Student: What is the target, and what do we start from?

Tutor: The target is a universal stress protein from a Cyclobacteriaceae bacterium, possibly only one domain of it.

Target sequence: MKIMIASDLSENSLLMIEEGVKLARQLNGAVWIIHVVDNTSQYSNLAPGLPKVWNWEEIEQYAIEFLTRETQKYGDVDKEVMVRIGDPKKEIIEQATKLDISYLIIGTHGNTGLSHWVMGSNAEYLIRHATVPVIVVPYKKEAH

The starting binder is a nanobody, a single antibody domain that makes most of its contacts through three loops, CDR1 to CDR3.

Starting binder sequence: EVQLVESGGGLVQAGGSLRLSCVASGIEFGTALNAWYRQPPGNERDWVATIYGLFPRYADSVKGRFTVSRDNAKNTLYLQMNSLEPEDTATYYCWDNSNKIWGQGTLVTVSS

The two are predicted to dock like this:
């Protein structure tokens, strides 16, 4: 049983990882924690001529170190951290298929300040196009 | 329906401080990358700061003086600007990488 958890590196996603690890313990499953560094802005015509001054490799390394540190406390679970660079919705589906993931756990964008729920475009895409069961965990607005 | 709204700009003397806010509606911050850019009068937009997860990055010209932060509970991106100089005069824009949208901008004028 393989469980993939998609993280956006937010404090809310750390809470979602905790919930996914609880599920993995109950299923005696292994955990894959995936983050995708979205580099698609460098191809957007909406920001022409803007300097590309951030270093994607440095951001990738930060994400690896962050997730490894924040998940080190789950040493009782067989887990793997994976960071990719690309389009989040495509990379997550591709990796879930390649790894034969049993369940994909994703968060939602949660409340947008208008007292209603909004499903993010990545979450909506994953629900429509994933070839594996998807578990949706609502984000909590209050991060500690 | 989806928008970013900057505020907190204004006129300040050199050496002063301002805090800019960018409130999102119709989307949530909590994606990996948000940024501040600025457009000096008569010039192109320049990158100022990026926050990725909890990891901030800064342009050399503002490093040590500016601090970017994000409060996901308030759906707000902040830019704390200290030790302001006349060359910091610009319209400041908020950027959300996940949705590829800009805010309307807020004008900062630093007088000598």
């Amino acid at each position: 049983m393989k469980i993939m958890i998609a993280s956006d590196l937010s404090e809310n996603s750390l809470l979602m990882i905790e919930e996914g690890v609880k599920l993995a313990r109950q299923l005696n499953g292994a955990v894959w924690i995936i983050h995708v560094v979205d580099n698609t802005s460098q191809y957007s015509n909406l920001a022409p001529g803007l300097p590309k001054v951030w270093n994607w490799e440095e951001i990738e390394q930060y994400a690896i170190e962050f997730l490894t540190r924040e998940t080190q406390k789950y040493g009782d679970v067989d887990k793997e951290v994976m960071v990719r660079i690309g389009d989040p919705k495509k990379e997550i589906i591709e990796q879930a298929t390649k790894l034969d993931i049993s369940y994909l756990i994703i968060g939602t964008h949660g409340n947008t300040g208008l007292s209603h729920w909004v499903m993010g475009s990545n979450a909506e895409y994953l629900i429509r196009h994933a070839t594996v069961p998807v578990i949706v965990v609502p984000y909590k607005k209050e991060a500690h | 329906e989806v928008q970013l709204v900057e505020s907190g700009g204004g006129l300040v003397q050199a050496g002063g401080s301002l805090r800019l806010s960018c409130v999102a509606s119709g989307i949530e911050f909590g994606t990996a990358l948000n940024a501040w850019y600025r457009q000096p009068p008569g010039n192109e937009r320049d990158w100022v700061a990026t926050i990725y997860g909890l990891f901030p990055r800064y342009a050399d010209s503002v490093k040590g003086r500016f601090t970017v932060s994000r409060d996901n509970a308030k759906n707000t991106l902040y830019l704390q600007m200290n030790s302001l100089e006349p060359e910091d005069t610009a319209t400041y824009y908020c950027w959300d990488n996940s949705n590829k949208i800009w805010g309307q901008g807020t004008l900062v004028t630093v007088s000598s």

Residues are numbered sequentially along each chain. Nothing here is measured in a lab: a model predicts the structures, and its rating of each interface supplies every verdict.

Student: How does the starting design sit?

Tutor: In the predicted pose, CDR2 lies at the center. The binder's Tyr52 packs against the target's Leu9, His35, Val37 and Ile59 and hydrogen-bonds to His35. Its Leu54 meets Phe66, Phe55 meets Tyr62, and Arg57 forms a salt bridge with Glu58. From CDR1, Leu33 rests on Trp54. In CDR3, Asn97 and Lys100 both meet Ser41.

Student: The first candidate combines Phe55Ile and Arg57Ile in CDR2 with Lys100Gln in CDR3. Does that make this a better binder?

Tutor: Yes, a far better one by prediction, so all three substitutions carry forward. Ile55 reaches Phe66 as well as Tyr62, Ile57 trades the salt bridge for packing on Tyr62, and Gln100 hydrogen-bonds to the backbone of Ser44. The pose shifts, and Leu54 gains a backbone-to-backbone hydrogen bond with Leu9. Perhaps greasy side chains suit this patch, though the three changes aren't separated.

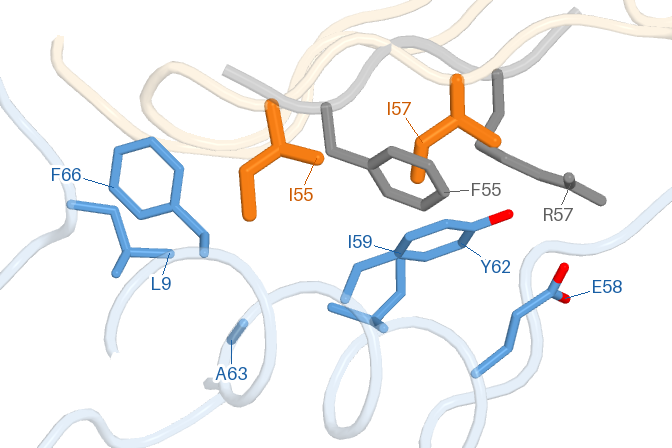
Phe55Ile and Arg57Ile near the target's Tyr62 and Phe66, with the old side chains gray, the new ones orange and the target's residues blue. Here and below, any dashes link polar atoms that lie close in one sampled model; the text follows the consensus of the predictions, so the two can differ.

Student: Next come Ala35Trp, Ile55Lys and Ser98Glu. Ala35 has no steady contact, Ile55 packs on Tyr62 and Phe66, and Ser98 only grazes Ser41. Would this variant outcompete the incumbent?

Tutor: No, it would plausibly lose, and the predicted drop is large. Trp35 finds Leu50 and Glu98 hydrogen-bonds to His109, but Lys55 keeps only Tyr62, partly through its backbone. Leu54 also loses its bond with Leu9 as the pose shifts. A charged lysine is probably a poor substitute for isoleucine beside Phe66.

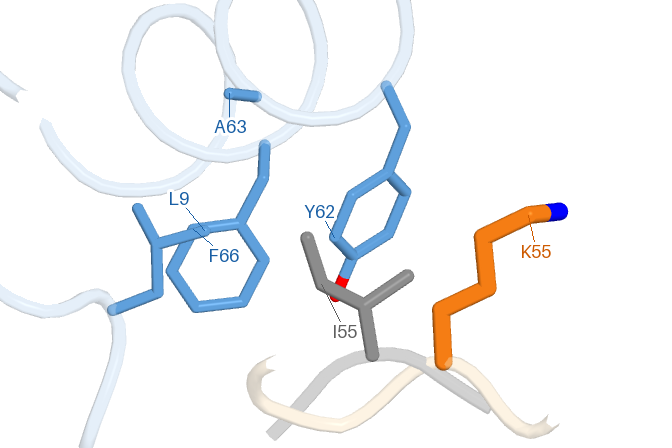
Ile55Lys, with the target's Tyr62 and Phe66 among the residues drawn.

Student: Suppose someone swaps in Tyr52Lys, Leu54Gln and Ile55Asp, all in CDR2. Tyr52 holds His35 and its neighbors, Leu54 packs on Ser10, Glu11 and Phe66, and Ile55 is as before. Is that an upgrade for binding?

Tutor: No, a severe downgrade is expected. The model can't settle on how this variant would dock, so there are no new contacts to read. A likely reason is that polar and charged groups replace three side chains that pack on a largely nonpolar surface.

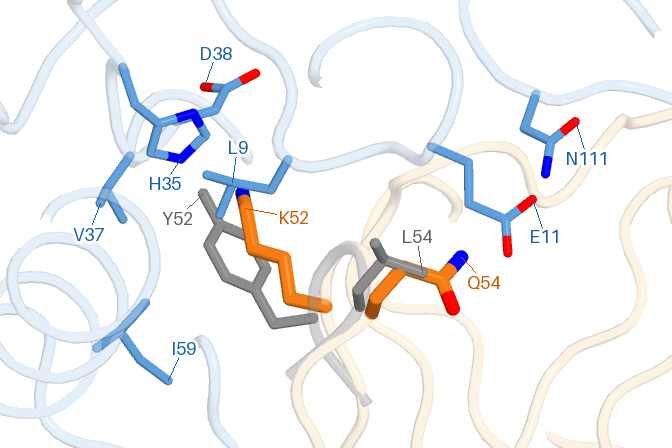
Tyr52Lys and Leu54Gln, laid onto the earlier design's pose, near the target's Leu9, His35 and Ile59.

Student: Now Leu33Lys, Leu54Val and Ile55Phe. Leu33 packs on Trp54, and the other two sit in the CDR2 patch. Is this a better binder?

Tutor: No, a much worse one, according to the model. Again no trustworthy pose emerges. Lysine puts a charge where leucine met an aromatic ring, which may hurt, but valine and phenylalanine arrive with it, so the blame can't be divided.

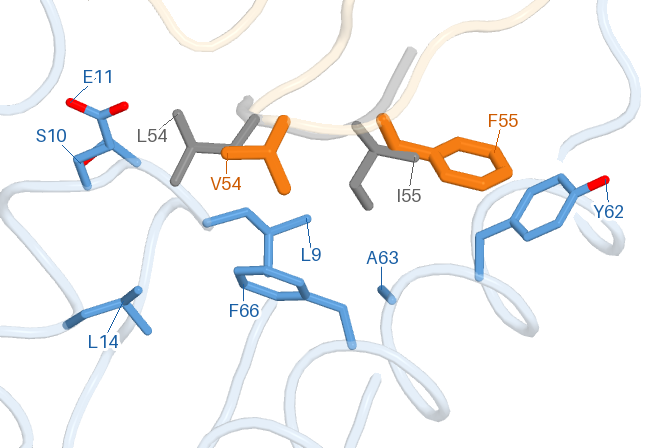
Leu54Val and Ile55Phe near the target's Leu9, Tyr62 and Phe66.

Student: The next candidate has Gly53Ile, Ile55Met and Asn97Tyr. Gly53 brushes Asp8 and Leu9, while Asn97 brushes Ser41 and Ser44. Would it outcompete the incumbent?

Tutor: Plausibly not; it is predicted to be worse, though not drastically. Tyr97 gains a great deal, packing on Trp54 and Trp56 and hydrogen-bonding to the backbone of Asn39, Ser41 and Gln42. Ile53 packs on Leu9, and Met55 swaps Phe66 for Ile59. But the pose shifts, and both Tyr52 and Leu54 lose contacts with Leu9. Gains at the edge may not repay losses at the center.

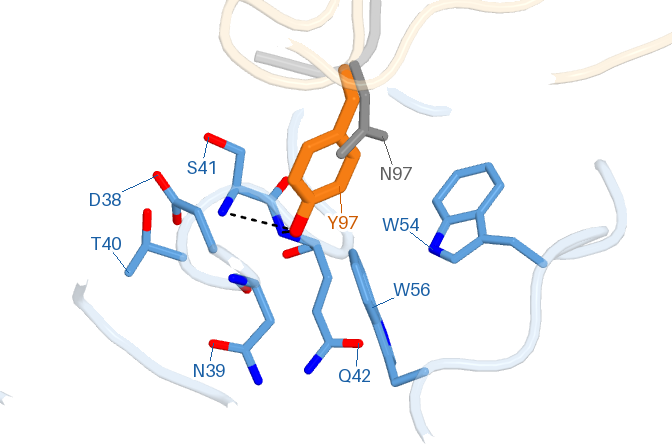
Asn97Tyr, with the target's Ser41, Trp54 and Trp56 among the residues drawn.

Student: Suppose someone swaps in Gly53Asp, Leu54Tyr and Ile55Asn, three neighbors in CDR2. Gly53 barely meets the target; Leu54 and Ile55 share Phe66. Is that an upgrade?

Tutor: No, a steep downgrade is predicted, with no dependable pose to inspect. Two greasy side chains give way to a bulkier aromatic and a polar one, which probably fits this patch poorly, but the three effects can't be told apart.

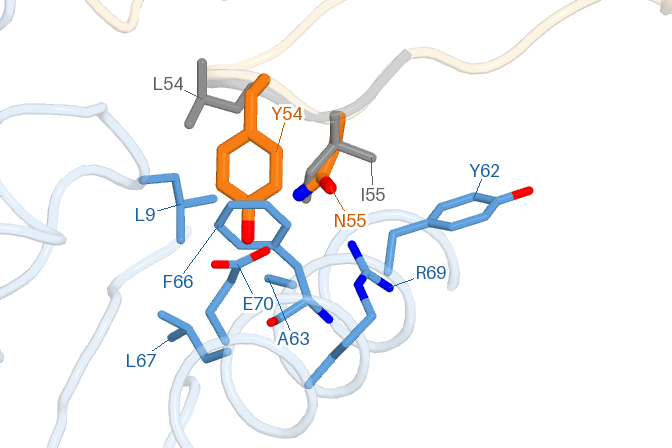
Leu54Tyr and Ile55Asn, laid onto the earlier design's pose, near the target's Leu9, Tyr62 and Phe66.

Student: Then Leu33Phe, Ile57Val and Asn97Glu. Leu33 packs on Trp54, Ile57 on Tyr62, and Asn97 only grazes serines. Does this make a better binder?

Tutor: No, a worse one, the model suggests. Yet Phe33 still packs on Trp54 and Val57 on Tyr62, while Glu97 packs on Ser44 and hydrogen-bonds to the backbone of Asn45. The contacts don't explain the loss.

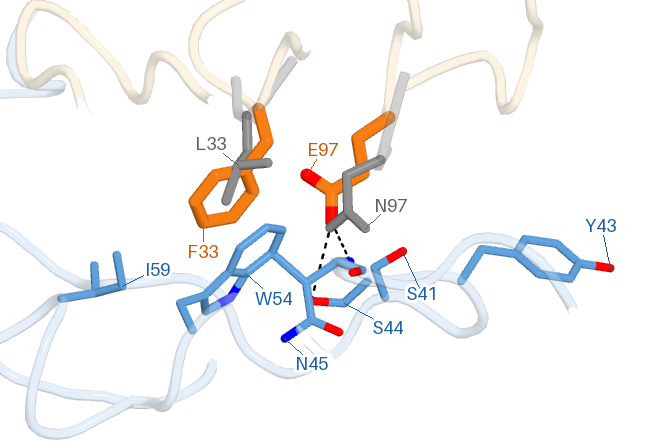
Asn97Glu and Leu33Phe, with the target's Ser44, Asn45 and Trp54 among the residues drawn.

Student: The next one changes CDR1 at two places, Thr31Trp and Ala32Gly, plus Asn99His in CDR3. Thr31 packs on Asp8 and Ser10; the other two have no steady contact. Would it outcompete the incumbent?

Tutor: Yes, plausibly it would, so these three join the incumbent. Trp31 packs on the same Asp8 and Ser10, and positions 32 and 99 still have no steady contact. Tryptophan's larger surface may help, but the contact pattern hardly changes, so that is tentative.

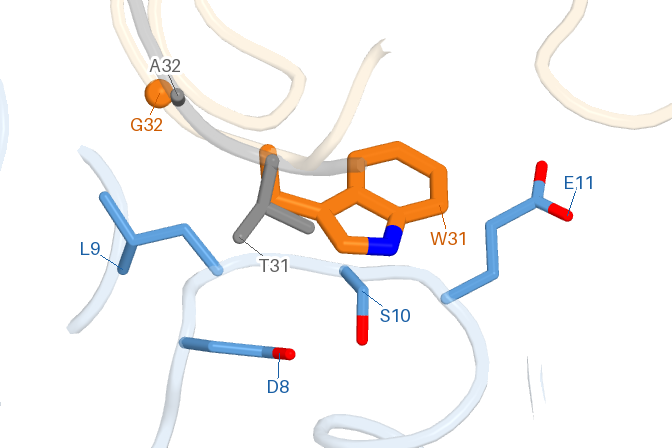
Thr31Trp and Ala32Gly near the target's Asp8, Ser10 and Glu11.

Student: Suppose someone swaps in Glu28Asp, Asn97Glu and Ser98Lys. Glu28 brushes Asn111, and the two CDR3 residues now lack steady contacts. Is that an upgrade for binding?

Tutor: Yes, an upgrade by prediction, and all three are kept. Glu97 now hydrogen-bonds to Ser41 and packs on Trp56, Lys98 grazes Ser41, and Asp28 grazes Thr112. Leu33 also reaches Ile59, and Trp95 packs on Trp54. Glutamate's polar end can pair with a serine, a plausible contributor among three changes.

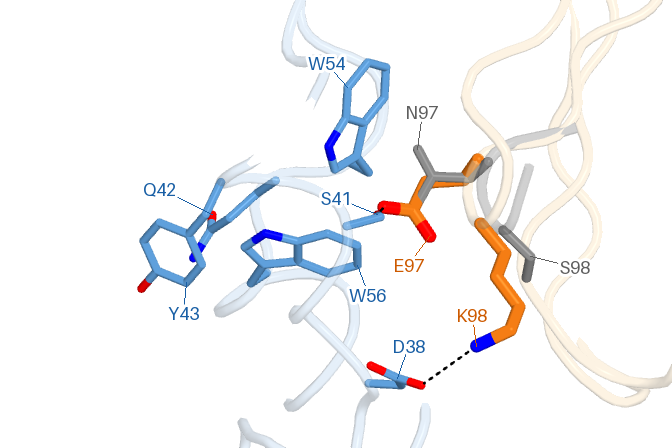
Asn97Glu and Ser98Lys, with the target's Ser41 and Trp56 among the residues drawn.

Student: Now Ile57Lys, Glu97Asp and Gln100Glu. Ile57 packs on Tyr62, Glu97 holds Ser41 and Trp56, and Gln100 grazes Ser41 and Ala47. Is this a better binder?

Tutor: No, a far worse one is expected. Lys57 does form a salt bridge with Glu58, but Asp97 moves to Tyr43, leaving Ser41 and Trp56, and Glu100 makes only light contacts. The pose shifts too. Aspartate is shorter than glutamate, which may be why it misses the old partners.

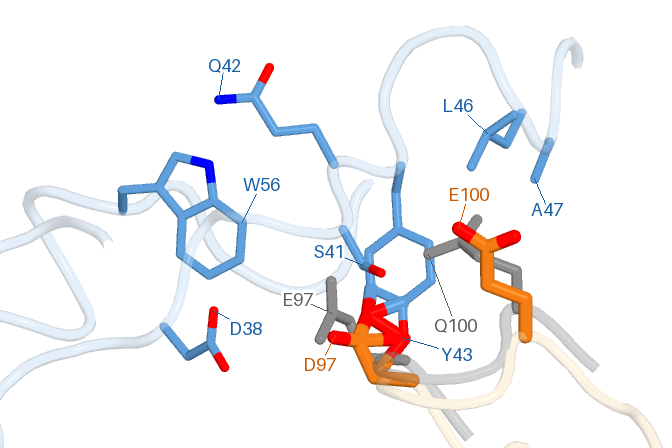
Glu97Asp and Gln100Glu, with the target's Ser41, Tyr43 and Trp56 among the residues drawn.

Student: The next candidate carries Thr50Ile, Tyr52Phe and Gly53Asn. Thr50 has no steady contact, Tyr52 packs centrally and hydrogen-bonds to His35, and Gly53 grazes Asp8 and Leu9. Would it outcompete the incumbent?

Tutor: No, plausibly it would lose badly. The model offers no reliable pose. Phenylalanine lacks tyrosine's hydroxyl and so can't replace the side chain's hydrogen bond to His35; that may matter, though two other changes come with it.

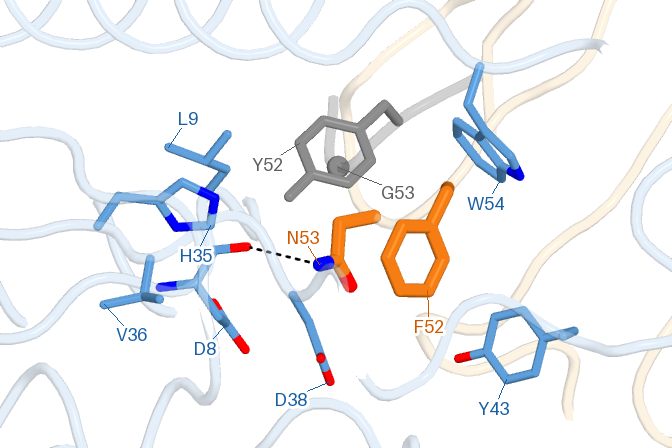
Tyr52Phe and Gly53Asn, with the target's Asp8, Leu9 and His35 among the residues drawn.

Student: Suppose someone swaps in Trp31Asn, Ile57Leu and Gln100Leu. Trp31 now packs on Ser10 and Glu11; the other two are unchanged. Is that an upgrade?

Tutor: No, a large downgrade, in the model's view. Asn31 hydrogen-bonds to Asp8 and packs on Ser10 but leaves Glu11. Leu57 stays on Tyr62, and Leu100 only grazes Ser41. Losing tryptophan's broad surface is a reasonable suspect, not a proven one.

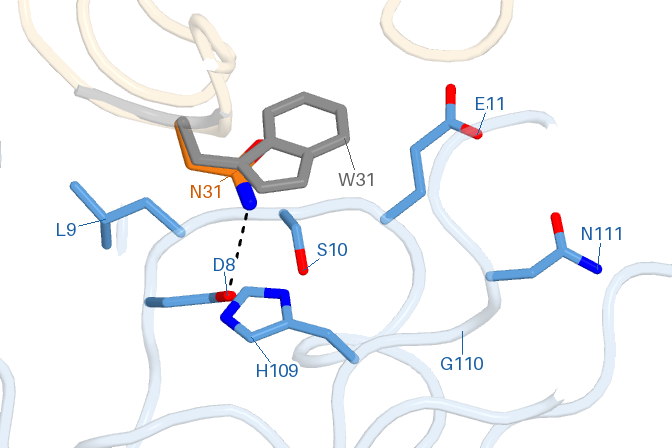
Trp31Asn, with the target's Asp8, Ser10 and Glu11 among the residues drawn.

Student: Then Leu33Lys, Tyr52Phe and Leu54Val together. Leu33 packs on Trp54 and Ile59, Tyr52 holds His35, and Leu54 pairs with Leu9 and packs on Phe66. Is this a better binder?

Tutor: No, a much worse one by prediction, and no pose can be trusted. The charge at 33, the missing hydroxyl at 52 and the smaller side chain at 54 could each contribute.

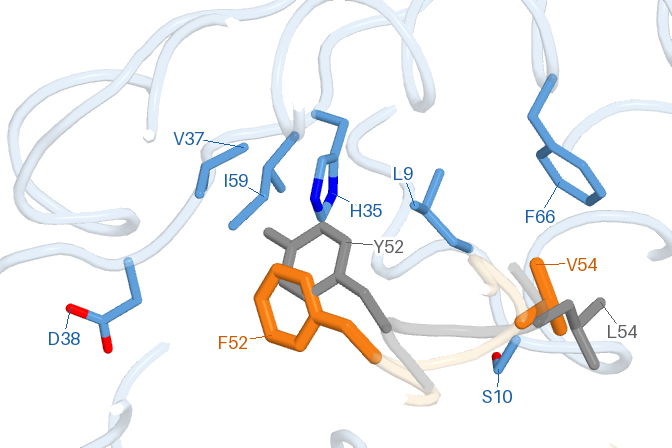
Leu54Val and Tyr52Phe, with the target's Leu9, His35 and Phe66 among the residues drawn.

Student: Next, Trp31Asn, Ile55Leu and Glu97Asn. Trp31 packs on Ser10 and Glu11, Ile55 on Tyr62 and Phe66, and Glu97 holds Ser41 and Trp56. Would this outcompete the incumbent?

Tutor: Plausibly not; it is predicted to fall far behind. Asn31 hydrogen-bonds to Asp8, including its backbone, yet loses Ser10 and Glu11. Leu55 keeps both partners, while Asn97 keeps Ser41 but not Trp56. Leu54 loses its bond with Leu9. Again, a small polar side chain may not make up for tryptophan's packing.

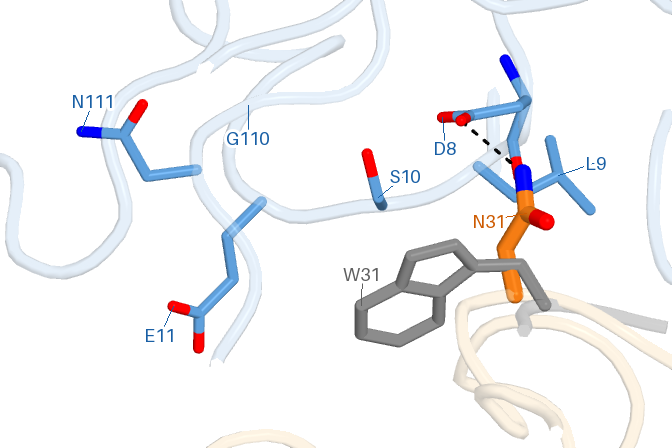
Trp31Asn, with the target's Asp8, Ser10 and Glu11 among the residues drawn.

Student: Suppose someone swaps in Leu33Val, Thr50Trp and Leu54Lys. Leu33 packs on Trp54 and Ile59, Thr50 touches nothing steadily, and Leu54 sits on Leu9, Ser10, Glu11 and Phe66. Is that an upgrade?

Tutor: No, a drastic downgrade is predicted. Lys54 gains a salt bridge with Glu11 and still packs on Phe66, but loses Leu9 and Ser10. Val33 has no steady contact, Trp50 packs on Ile59, and the pose shifts. Valine's smaller size may explain the gap at 33.

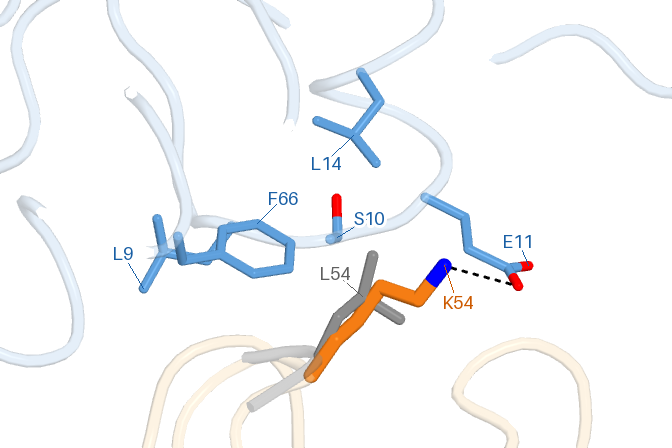
Leu54Lys, with the target's Leu9, Glu11 and Phe66 among the residues drawn.

Student: Which design stands as the overall best?

Tutor: The one that brought in Asp28, Glu97 and Lys98, on top of Trp31, Gly32, Ile55, Ile57, His99 and Gln100. It is predicted to be far better than the start, with a confident interface.

Final binder sequence: EVQLVESGGGLVQAGGSLRLSCVASGIDFGWGLNAWYRQPPGNERDWVATIYGLIPIYADSVKGRFTVSRDNAKNTLYLQMNSLEPEDTATYYCWDEKHQIWGQGTLVTVSS

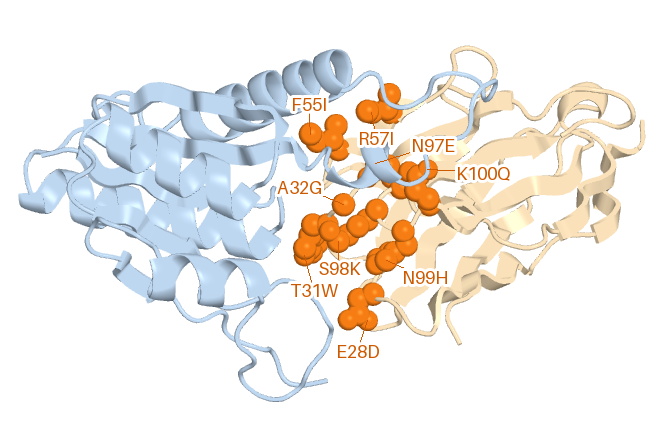
The whole final complex, with the target pale blue, the binder pale orange and the side chains that differ from the start shown as orange spheres.

Student: What does this target want from a binder?

Tutor: The predictions favor a mostly greasy CDR2 center. Tyr52 combines packing with a hydrogen bond to His35, and both lysine and phenylalanine there appear only in losing sets. Leu54 bridges Leu9 and Phe66; glutamine, valine, tyrosine and lysine all come in losing sets. At 55, isoleucine over Tyr62 and Phe66 is favored, and even leucine and methionine arrive in weaker candidates. Isoleucine at 57 looks best so far, although valine and leucine keep its contact with Tyr62.

Around that center, position 31 favors a broad aromatic near Ser10 and Glu11, and position 33 a leucine against Trp54 and Ile59. Position 97 favors glutamate reaching Ser41 and Trp56, but it depends on context: the same residue also appears in an earlier losing set.

What to avoid, tentatively, is charge in the greasy center, even when it earns a salt bridge, and trading central packing for new contacts at the edge. Substitutions always come in threes here, so each position's share remains uncertain, as does real binding.